Substitutions in an antibody against a bacterial lipoyl-binding domain

The target was a bacterial lipoyl-binding domain-containing protein: MAYITMAAMYPTMTSGKVDEFLVDIGDTIKKGMPVAEIVAEGYFTLISEYTGTIKEIYVGEGEYVEVDTPIIEIEEEEGE

The starting antibody Fv, numbered sequentially along each chain, was: VH: QVQLQQSGAELMNPGASVKISCKSTGYTFTDHRMEWVKQRPGHGLEWMGEIDPDFGVSNHNEKFKGKAIFTADASSNTAYMELSSLTSEDSAVYYCARRNTSRGGVLDYWGQGTLVTVSA VL: DVLMTQTPLSLPVSLGDQASISCRSSQTLWEIVLNKKLEWYLQKPGQSPKLLIYKMSNRYSGVPDRVSGSGSGTDFTLKISRVEAEDLGVYYCFQSLLGLATFGGGTKLEIK

Computed backbone of the complex, before any changes:
């Protein structure tokens, strides 16, 4: 299992708002795909570091999430 | 019921500034983004940009950076757009529209439009 | 920047005709992401725009079954199976992705 976490979009970021998800549970995604739009001190895109299938989404749209908190669980397939 | 009520028509001189308001009712103002759309007479819709009223963060169509400023006042549930250095190219109807994130980010409610006329 | 190209610019029809409007996105992102952020709006004469279709193919509340959306890759289509007077106006595709948003140029659906 792999987890996409809230990434620090700039050095001083401690949390961000998950504004919109670009994926749903059951979607197959590839490394490099955008998965969510984030609002903090700007607009940012959360990118998947993994290839696999979305198993679960732990937070809702509009929720504030601390940096490094898991957001999306992926059933990873082989390949970096 | 969600409603966006815009301020009235404006007749402006070239070089002036104008501030258009968009007052929201029927929903939690800070839960959704507010977007601004320009429509010149006889032309299509043009996305100008948006503001997240919770963070106060704006995002602009590059064309409108330096022309438009977006602000939001959560105490009055009102979003504003200020246009500066007006020219005849700024004569248009301006809409506010709510971007509803709970439906995947759609523009589900629109204001009635504010006509800005800049004298030649 | 994203460019949304709509065709035709004007679509004259008779009531009861089928209408088909095309929209192409200049985005090169993943198809699954593009589809989730593709919308159609109708602006009737003298009115504000109204949402018809979101996520490429989902009808918004109150939109009749004769209005449908579809797409493949970066190419999207809105169809009206039997045009009624209430369908007349200008149709816009819209894509709102990665903090940027763009309307298509519009297609005027009008009586022949």
């Amino acid at each position: 299992m792999a987890y996409i976490t809230m990434a620090a979009m700039y050095p001083t970021m401690t949390s961000g708002k998950v504004d919109e998800f670009l994926v749903d549970i059951g979607d197959t995604i590839k490394k490099g795909m955008p998965v969510a739009e984030i609002v903090a001190e700007g607009y940012f895109t959360l990118i998947s570091e993994y290839t696999g299938t979305i198993k679960e989404i732990y937070v809702g749209e509009g929720e504030y999430v601390e940096v490094d908190t898991p957001i999306i669980e992926i059933e990873e397939e082989e390949g970096e | 019921q969600v409603q966006l009520q815009q301020s009235g028509a404006e007749l402006m001189n070239p070089g002036a500034s104008v501030k258009i308001s968009c007052k929201s009712t029927g929903y939690t103002f800070t839960d959704h983004r507010m977007e601004w759309v320009k429509q010149r007479p006889g032309h299509g819709l043009e996305w100008m940009g948006e503001i997240d009223p919770d963070f106060g963060v704006s995002n602009h169509n590059e064309k409108f950076k330096g022309k438009a400023i977006f602000t939001a006042d959560a105490s009055s549930n009102t979003a504003y757009m200020e246009l500066s250095s007006l020219t005849s190219e700024d004569s248009a109807v301006y809409y506010c529209a709510r971007r509803n994130t709970s439906r995947g980010g759609v523009l589900d409610y629109w204001g009635q439009g504010t006509l800005v006329t800049v004298s030649a | 920047d994203v460019l949304m190209t709509q065709t035709p610019l004007s679509l004259p029809v008779s009531l009861g005709d089928q209408a088909s409007i095309s929209c192409r996105s200049s985005q090169t992102l993943w198809e699954i992401v593009l589809n989730k952020k593709l919308e159609w709006y109708l602006q009737k004469p003298g009115q504000s725009p109204k949402l018809l279709i979101y996520k490429m193919s989902n009808r918004y509340s109150g939109v009749p079954d004769r209005v449908s959306g579809s797409g493949s890759g970066t190419d999207f289509t809105l169809k009206i199976s039997r045009v009624e007077a209430e369908d007349l106006g200008v149709y816009y595709c819209f894509q709102s992705l990665l903090g940027l948003a763009t309307f298509g140029g519009g297609t005027k659906l009008e009586i022949k």

Every structure and binding outcome here was predicted by computer, not measured.

The first variant combined heavy D54T in CDR-H2, heavy T101V in CDR-H3 and light K37E in CDR-L1. D54 had paired with target K17 and hydrogen-bonded to Y64, T101 had touched target E20, and K37 had formed a salt bridge with E20 beside L22. The variant was predicted to bind worse, and the model could not place it reliably. A glutamate facing E20 may have been repelled, but that effect was not isolated.

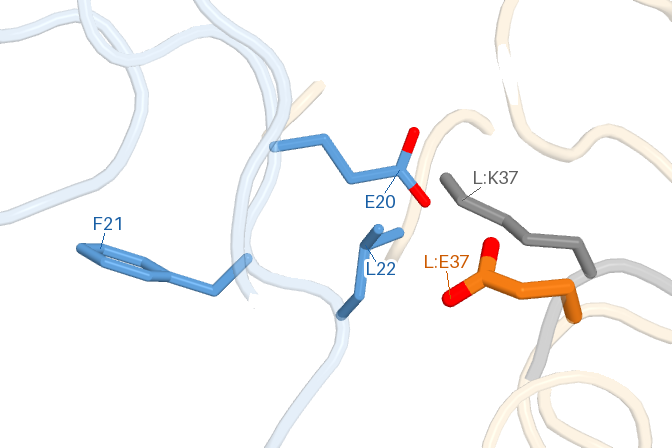
Light K37E near target E20 and L22, with the old side chain gray, the new one orange and the target blue. Here and below, any dashes link polar atoms that lie close in one sampled model; the discussion ignores those that don't recur across predictions.

Light L98M altered a CDR-L3 leucine that lay against target P34 and T45 and made a backbone hydrogen bond to E37. Predicted binding was about the same. Methionine kept that bond and shifted toward D19 and Y43, apparently trading one set of contacts for another.

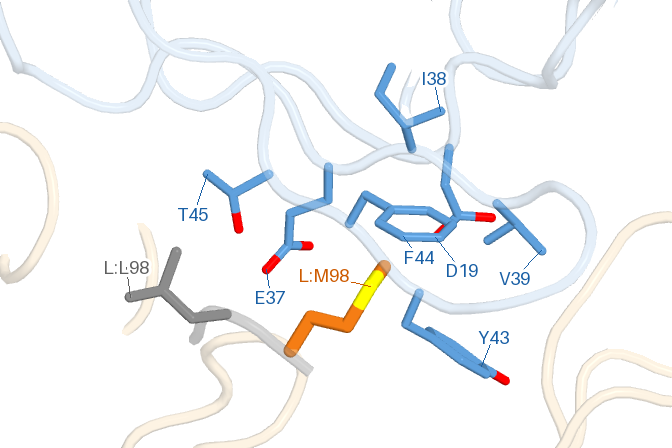
Light L98M near target D19, E37, Y43 and T45.

Heavy F55R and V57T came together in CDR-H2, where F55 had covered target K17, V39, A40 and Y64, and V57 had met E41, G42 and Y43. The score hardly moved. Both new residues hydrogen-bonded to the backbone of A40, perhaps offsetting the loss of nonpolar surface.

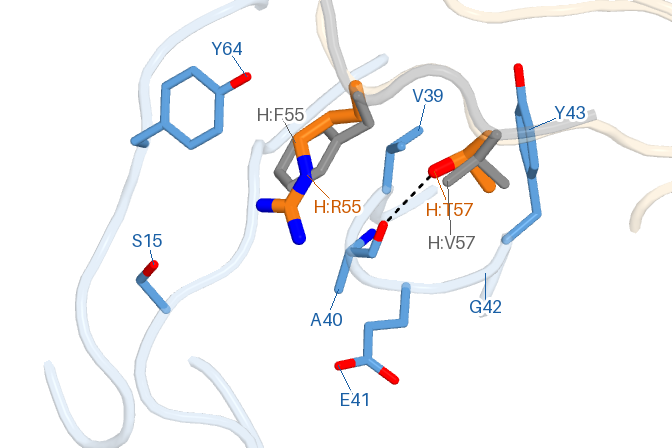
Heavy F55R and V57T near target V39, A40, Y43 and Y64.

Light I32L in CDR-L1 was tried with light L98M and G99L in CDR-L3. I32 had touched target D27, L98 had met P34, T45 and E37, and G99 had only grazed E37. This variant was a better predicted binder and became the working design. L32 added target M33, M98 retained only P34, and L99 reached across E37, Y43 and F44. Filling the space beside those aromatic rings plausibly helped, though no substitution could take sole credit.

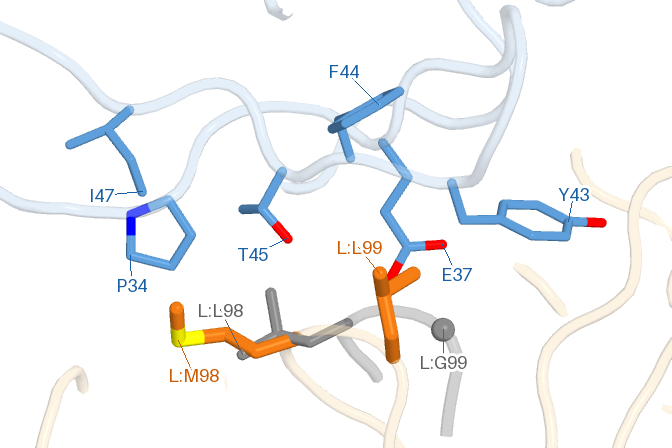
Light L98M and G99L near target P34, E37, Y43 and F44.

Light K36R replaced a CDR-L1 lysine that formed salt bridges with target D24 and D27. The model rated it level with the working design, and it was not kept. Arginine preserved both bridges, suggesting that either positive side chain suited this acidic patch.

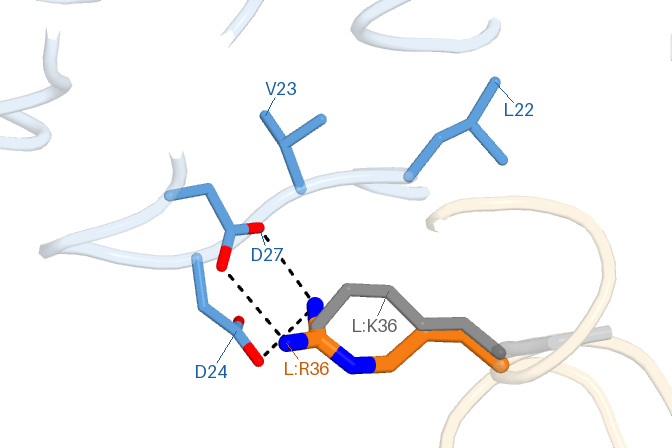
Light K36R near target D24 and D27.

Next came heavy F55V, S58T and G105R. F55 had its broad contact around target V39 and Y64, S58 in CDR-H2 skimmed Y43, and G105 in CDR-H3 made a backbone hydrogen bond to E20. Together they were expected to hurt binding. V55 reached only V39, while T58 stayed peripheral. R105 gained a salt bridge with target E61, but heavy R33 and R99 lost theirs with E20, so the added arginine may have crowded an established network.

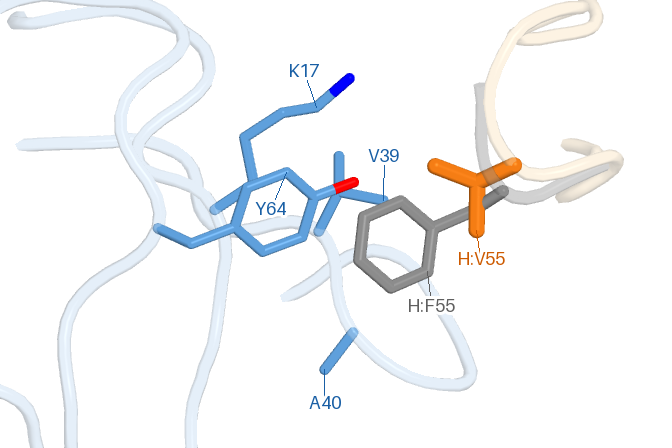
Heavy F55V near target K17, V39, A40 and Y64.

Light K37F, tested alone, changed the lysine that paired with target E20 and lay against L22. It was far less likely to bind, by the model, which found no dependable pose. A bulky neutral ring probably could not stand in for the charge beside E20.

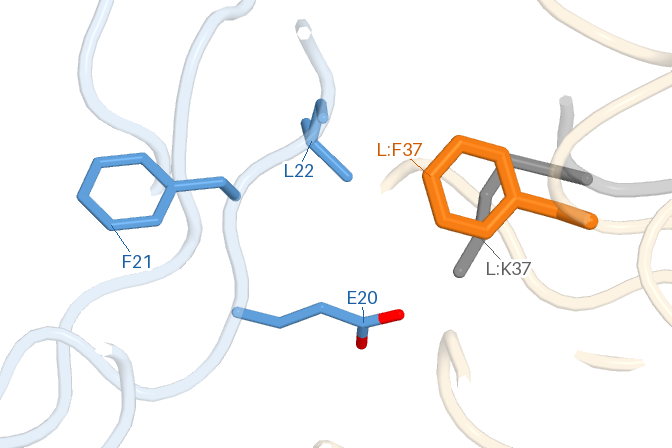
Light K37F near target E20 and L22.

Another variant joined heavy D54T, F55Y and R99Y. D54 had bonded to target K17 and Y64, F55 had rested on both along with V39 and A40, and R99 in CDR-H3 had paired with E20. Predicted binding was essentially unchanged. T54 nearly lost contact, but Y55 preserved most of the ring's packing, Y99 hydrogen-bonded to E20, and heavy T101 gained a hydrogen bond to target E61. These may have compensated for the missing salt bridges.

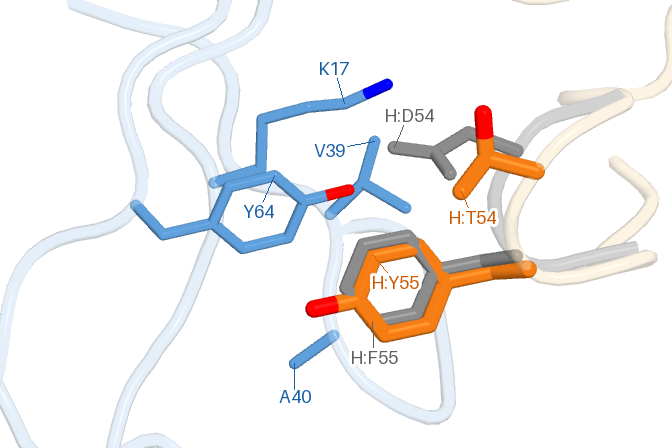
Heavy F55Y and D54T near target K17, V39 and Y64.

Heavy N59S in CDR-H2 accompanied light W30G and L32F in CDR-L1. N59 had touched target Y43, W30 had spread over G32, M33 and P34, and L32 had met D27 and M33. The combination was inferior by the score. S59 still touched Y43 and F32 met V23 and M33, but light G30 held no lasting contact. Losing the tryptophan's broad face was a likely cost, and heavy D54 also lost its bridge to target K17.

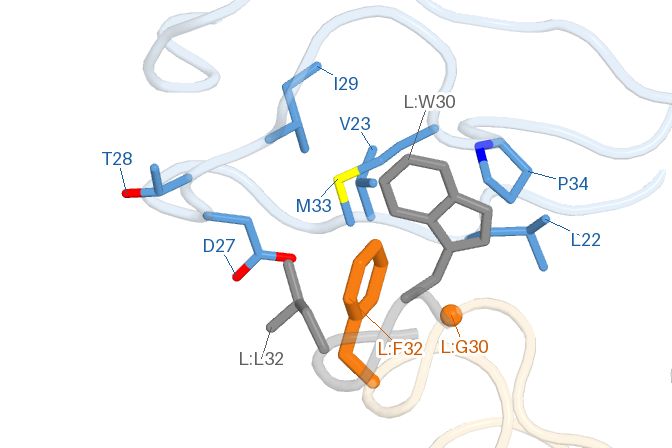
Light L32F and W30G near target V23, D27, M33 and P34.

Heavy V57Y and light W30Y placed tyrosines at sites that had contacted target E41 to Y43 and G32 to P34, respectively. The pair was predicted to bind far worse. With no reliable pose, contacts offered no explanation, although tyrosine may have been too large for the valine's space or a poor replacement for tryptophan.

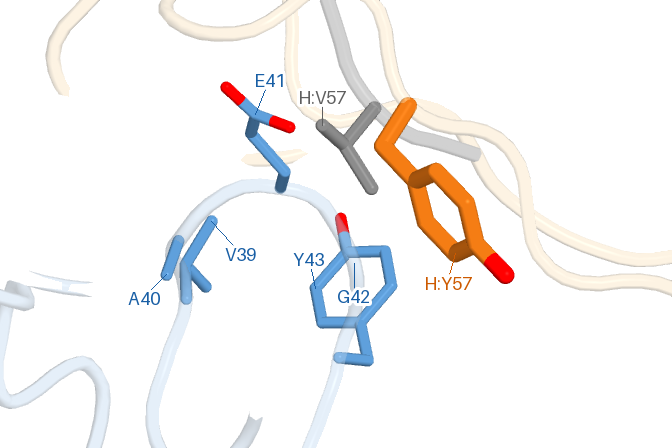
Heavy V57Y near target E41, G42 and Y43.

Heavy S102K changed a CDR-H3 serine at the fringe of target E61, while light K37L changed the lysine beside E20 and L22. The result was a much poorer predicted binder. K102 remained marginal, and L37 kept L22 but lost the salt bridge. Like the other replacements at light 37, this suggested that the positive charge mattered.

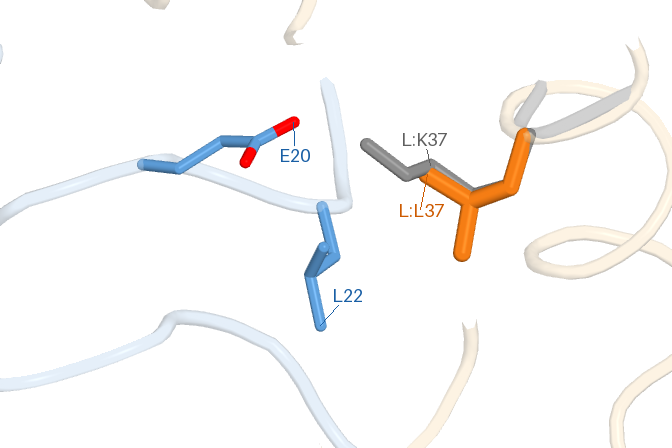
Light K37L near target E20 and L22.

Light W30T and L99R were paired next. W30 had covered target G32, M33 and P34, and L99 had lain across E37, Y43 and F44. By the score, this variant was far inferior. T30 only brushed M33, and R99 retained just Y43, forming no salt bridge with E37. Heavy R33 lost its own bridge to E37 as well. Weakening both nonpolar patches probably contributed.

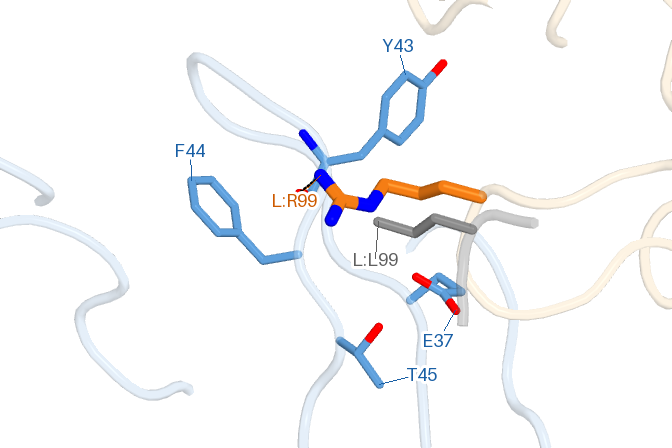
Light L99R near target E37, Y43, F44 and T45.

Heavy F55L, on its own, replaced the ring that touched target K17, V39, A40 and Y64. It was expected to help and was carried into the working design. Leucine kept V39 and Y64, and heavy V57 now reached V39 too. The smaller contact area did not itself explain the gain. Leucine may have let the loop settle while still reaching Y64, which valine had missed.

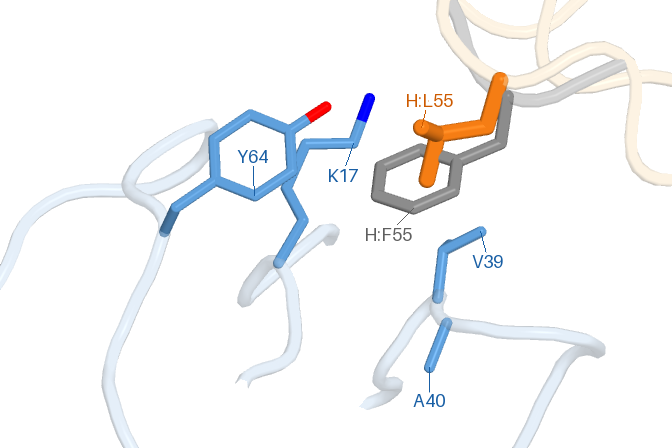
Heavy F55L near target K17, V39, A40 and Y64.

Heavy D52E lengthened a CDR-H2 aspartate that paired with target K17, touched V39 and Y43, made a backbone hydrogen bond to Y43 and sat near the like-charged D19. The model judged it less likely to bind. Those contacts all survived and gave no clear reason, though the extra methylene may have strained a snug site.

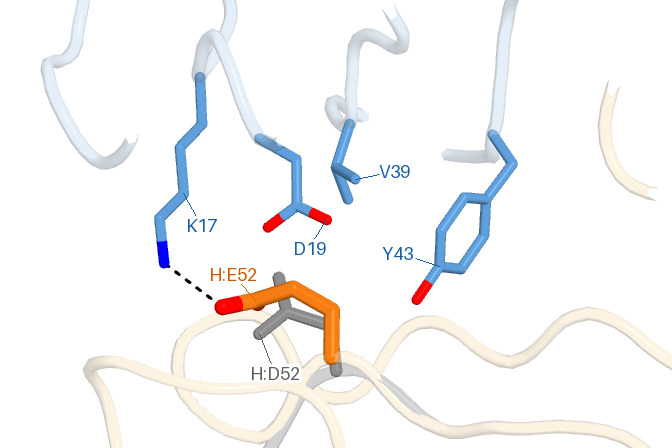
Heavy D52E near target K17, D19, V39 and Y43.

Light V33I and K36R were combined in CDR-L1, where V33 had touched target L22 and K36 had bridged D24 and D27. The variant was predicted to bind better and became the working design. I33 extended from L22 to M33 and P34, R36 kept both bridges, and heavy T101 gained a hydrogen bond to target E61. Since K36R alone had made little difference earlier, isoleucine's longer nonpolar reach was the likelier cause, though it was never tested separately.

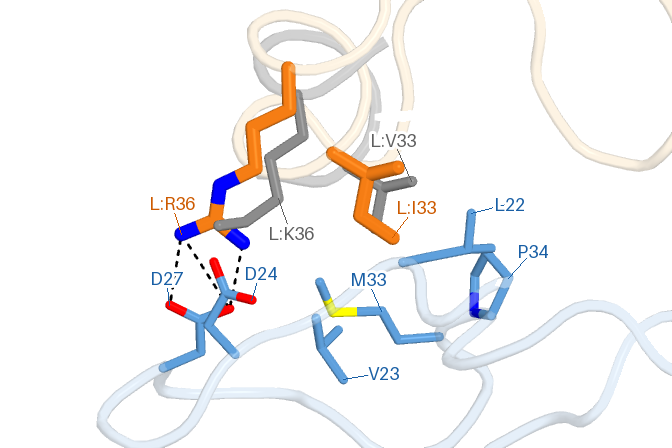
Light K36R and V33I near target L22, D24, D27, M33 and P34.

Heavy R33L in CDR-H1 was tried with heavy T101N and light L99I. R33 had formed salt bridges with target D19, E20 and E37 and leaned on Y43, T101 had met E20 and E61, and L99 had covered E37, Y43 and F44. These substitutions were expected to hurt badly. L33 and I99 were left almost out of contact, while N101 hydrogen-bonded to D19. Removing the positive charge amid that acidic cluster was probably costly, as was the lost packing at light 99.

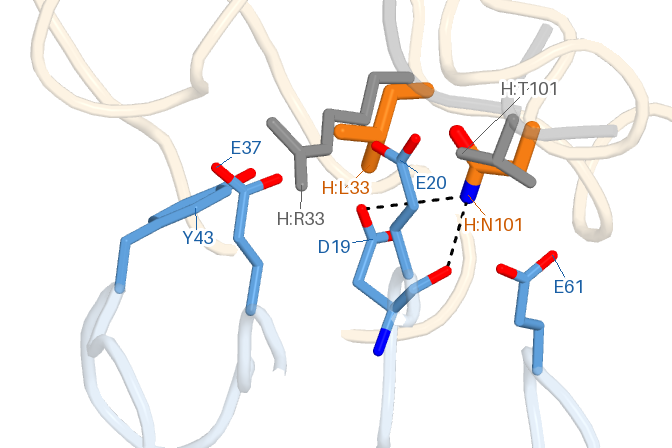
Heavy T101N and R33L near target D19, E20, E37 and Y43.

The best design overall carried heavy F55L and light I32L, V33I, K36R, L98M and G99L. It was predicted to bind far better than the starting antibody, with a confidently modelled interface.

Its sequence was: VH: QVQLQQSGAELMNPGASVKISCKSTGYTFTDHRMEWVKQRPGHGLEWMGEIDPDLGVSNHNEKFKGKAIFTADASSNTAYMELSSLTSEDSAVYYCARRNTSRGGVLDYWGQGTLVTVSA VL: DVLMTQTPLSLPVSLGDQASISCRSSQTLWELILNRKLEWYLQKPGQSPKLLIYKMSNRYSGVPDRVSGSGSGTDFTLKISRVEAEDLGVYYCFQSLMLLATFGGGTKLEIK

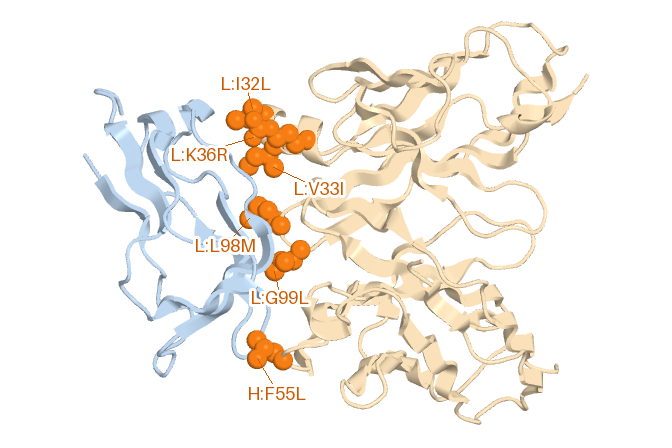
The final complex, with the target pale blue, the antibody pale orange and the substituted side chains as orange spheres.

Against this target, the predictions favored positive charges facing its acidic residues: arginine at heavy 33 for D19, E20 and E37, lysine at light 37 for E20, and lysine or arginine at light 36 for D24 and D27. Target K17 was better served by aspartate than glutamate at heavy 52, while the charges at heavy 54 and 99 appeared more negotiable.

They also favored well-fitted nonpolar side chains: tryptophan at light 30, leucine at light 32 and isoleucine at light 33 around target M33, leucine at light 99 against Y43 and F44, and leucine at heavy 55 against V39 and Y64. The clearest things to avoid were removing the charge at light 37 and lengthening heavy D52. Evidence from combined substitutions also argued against shrinking light W30, replacing heavy R33 or light L99, and adding bulk at heavy 57 or 105.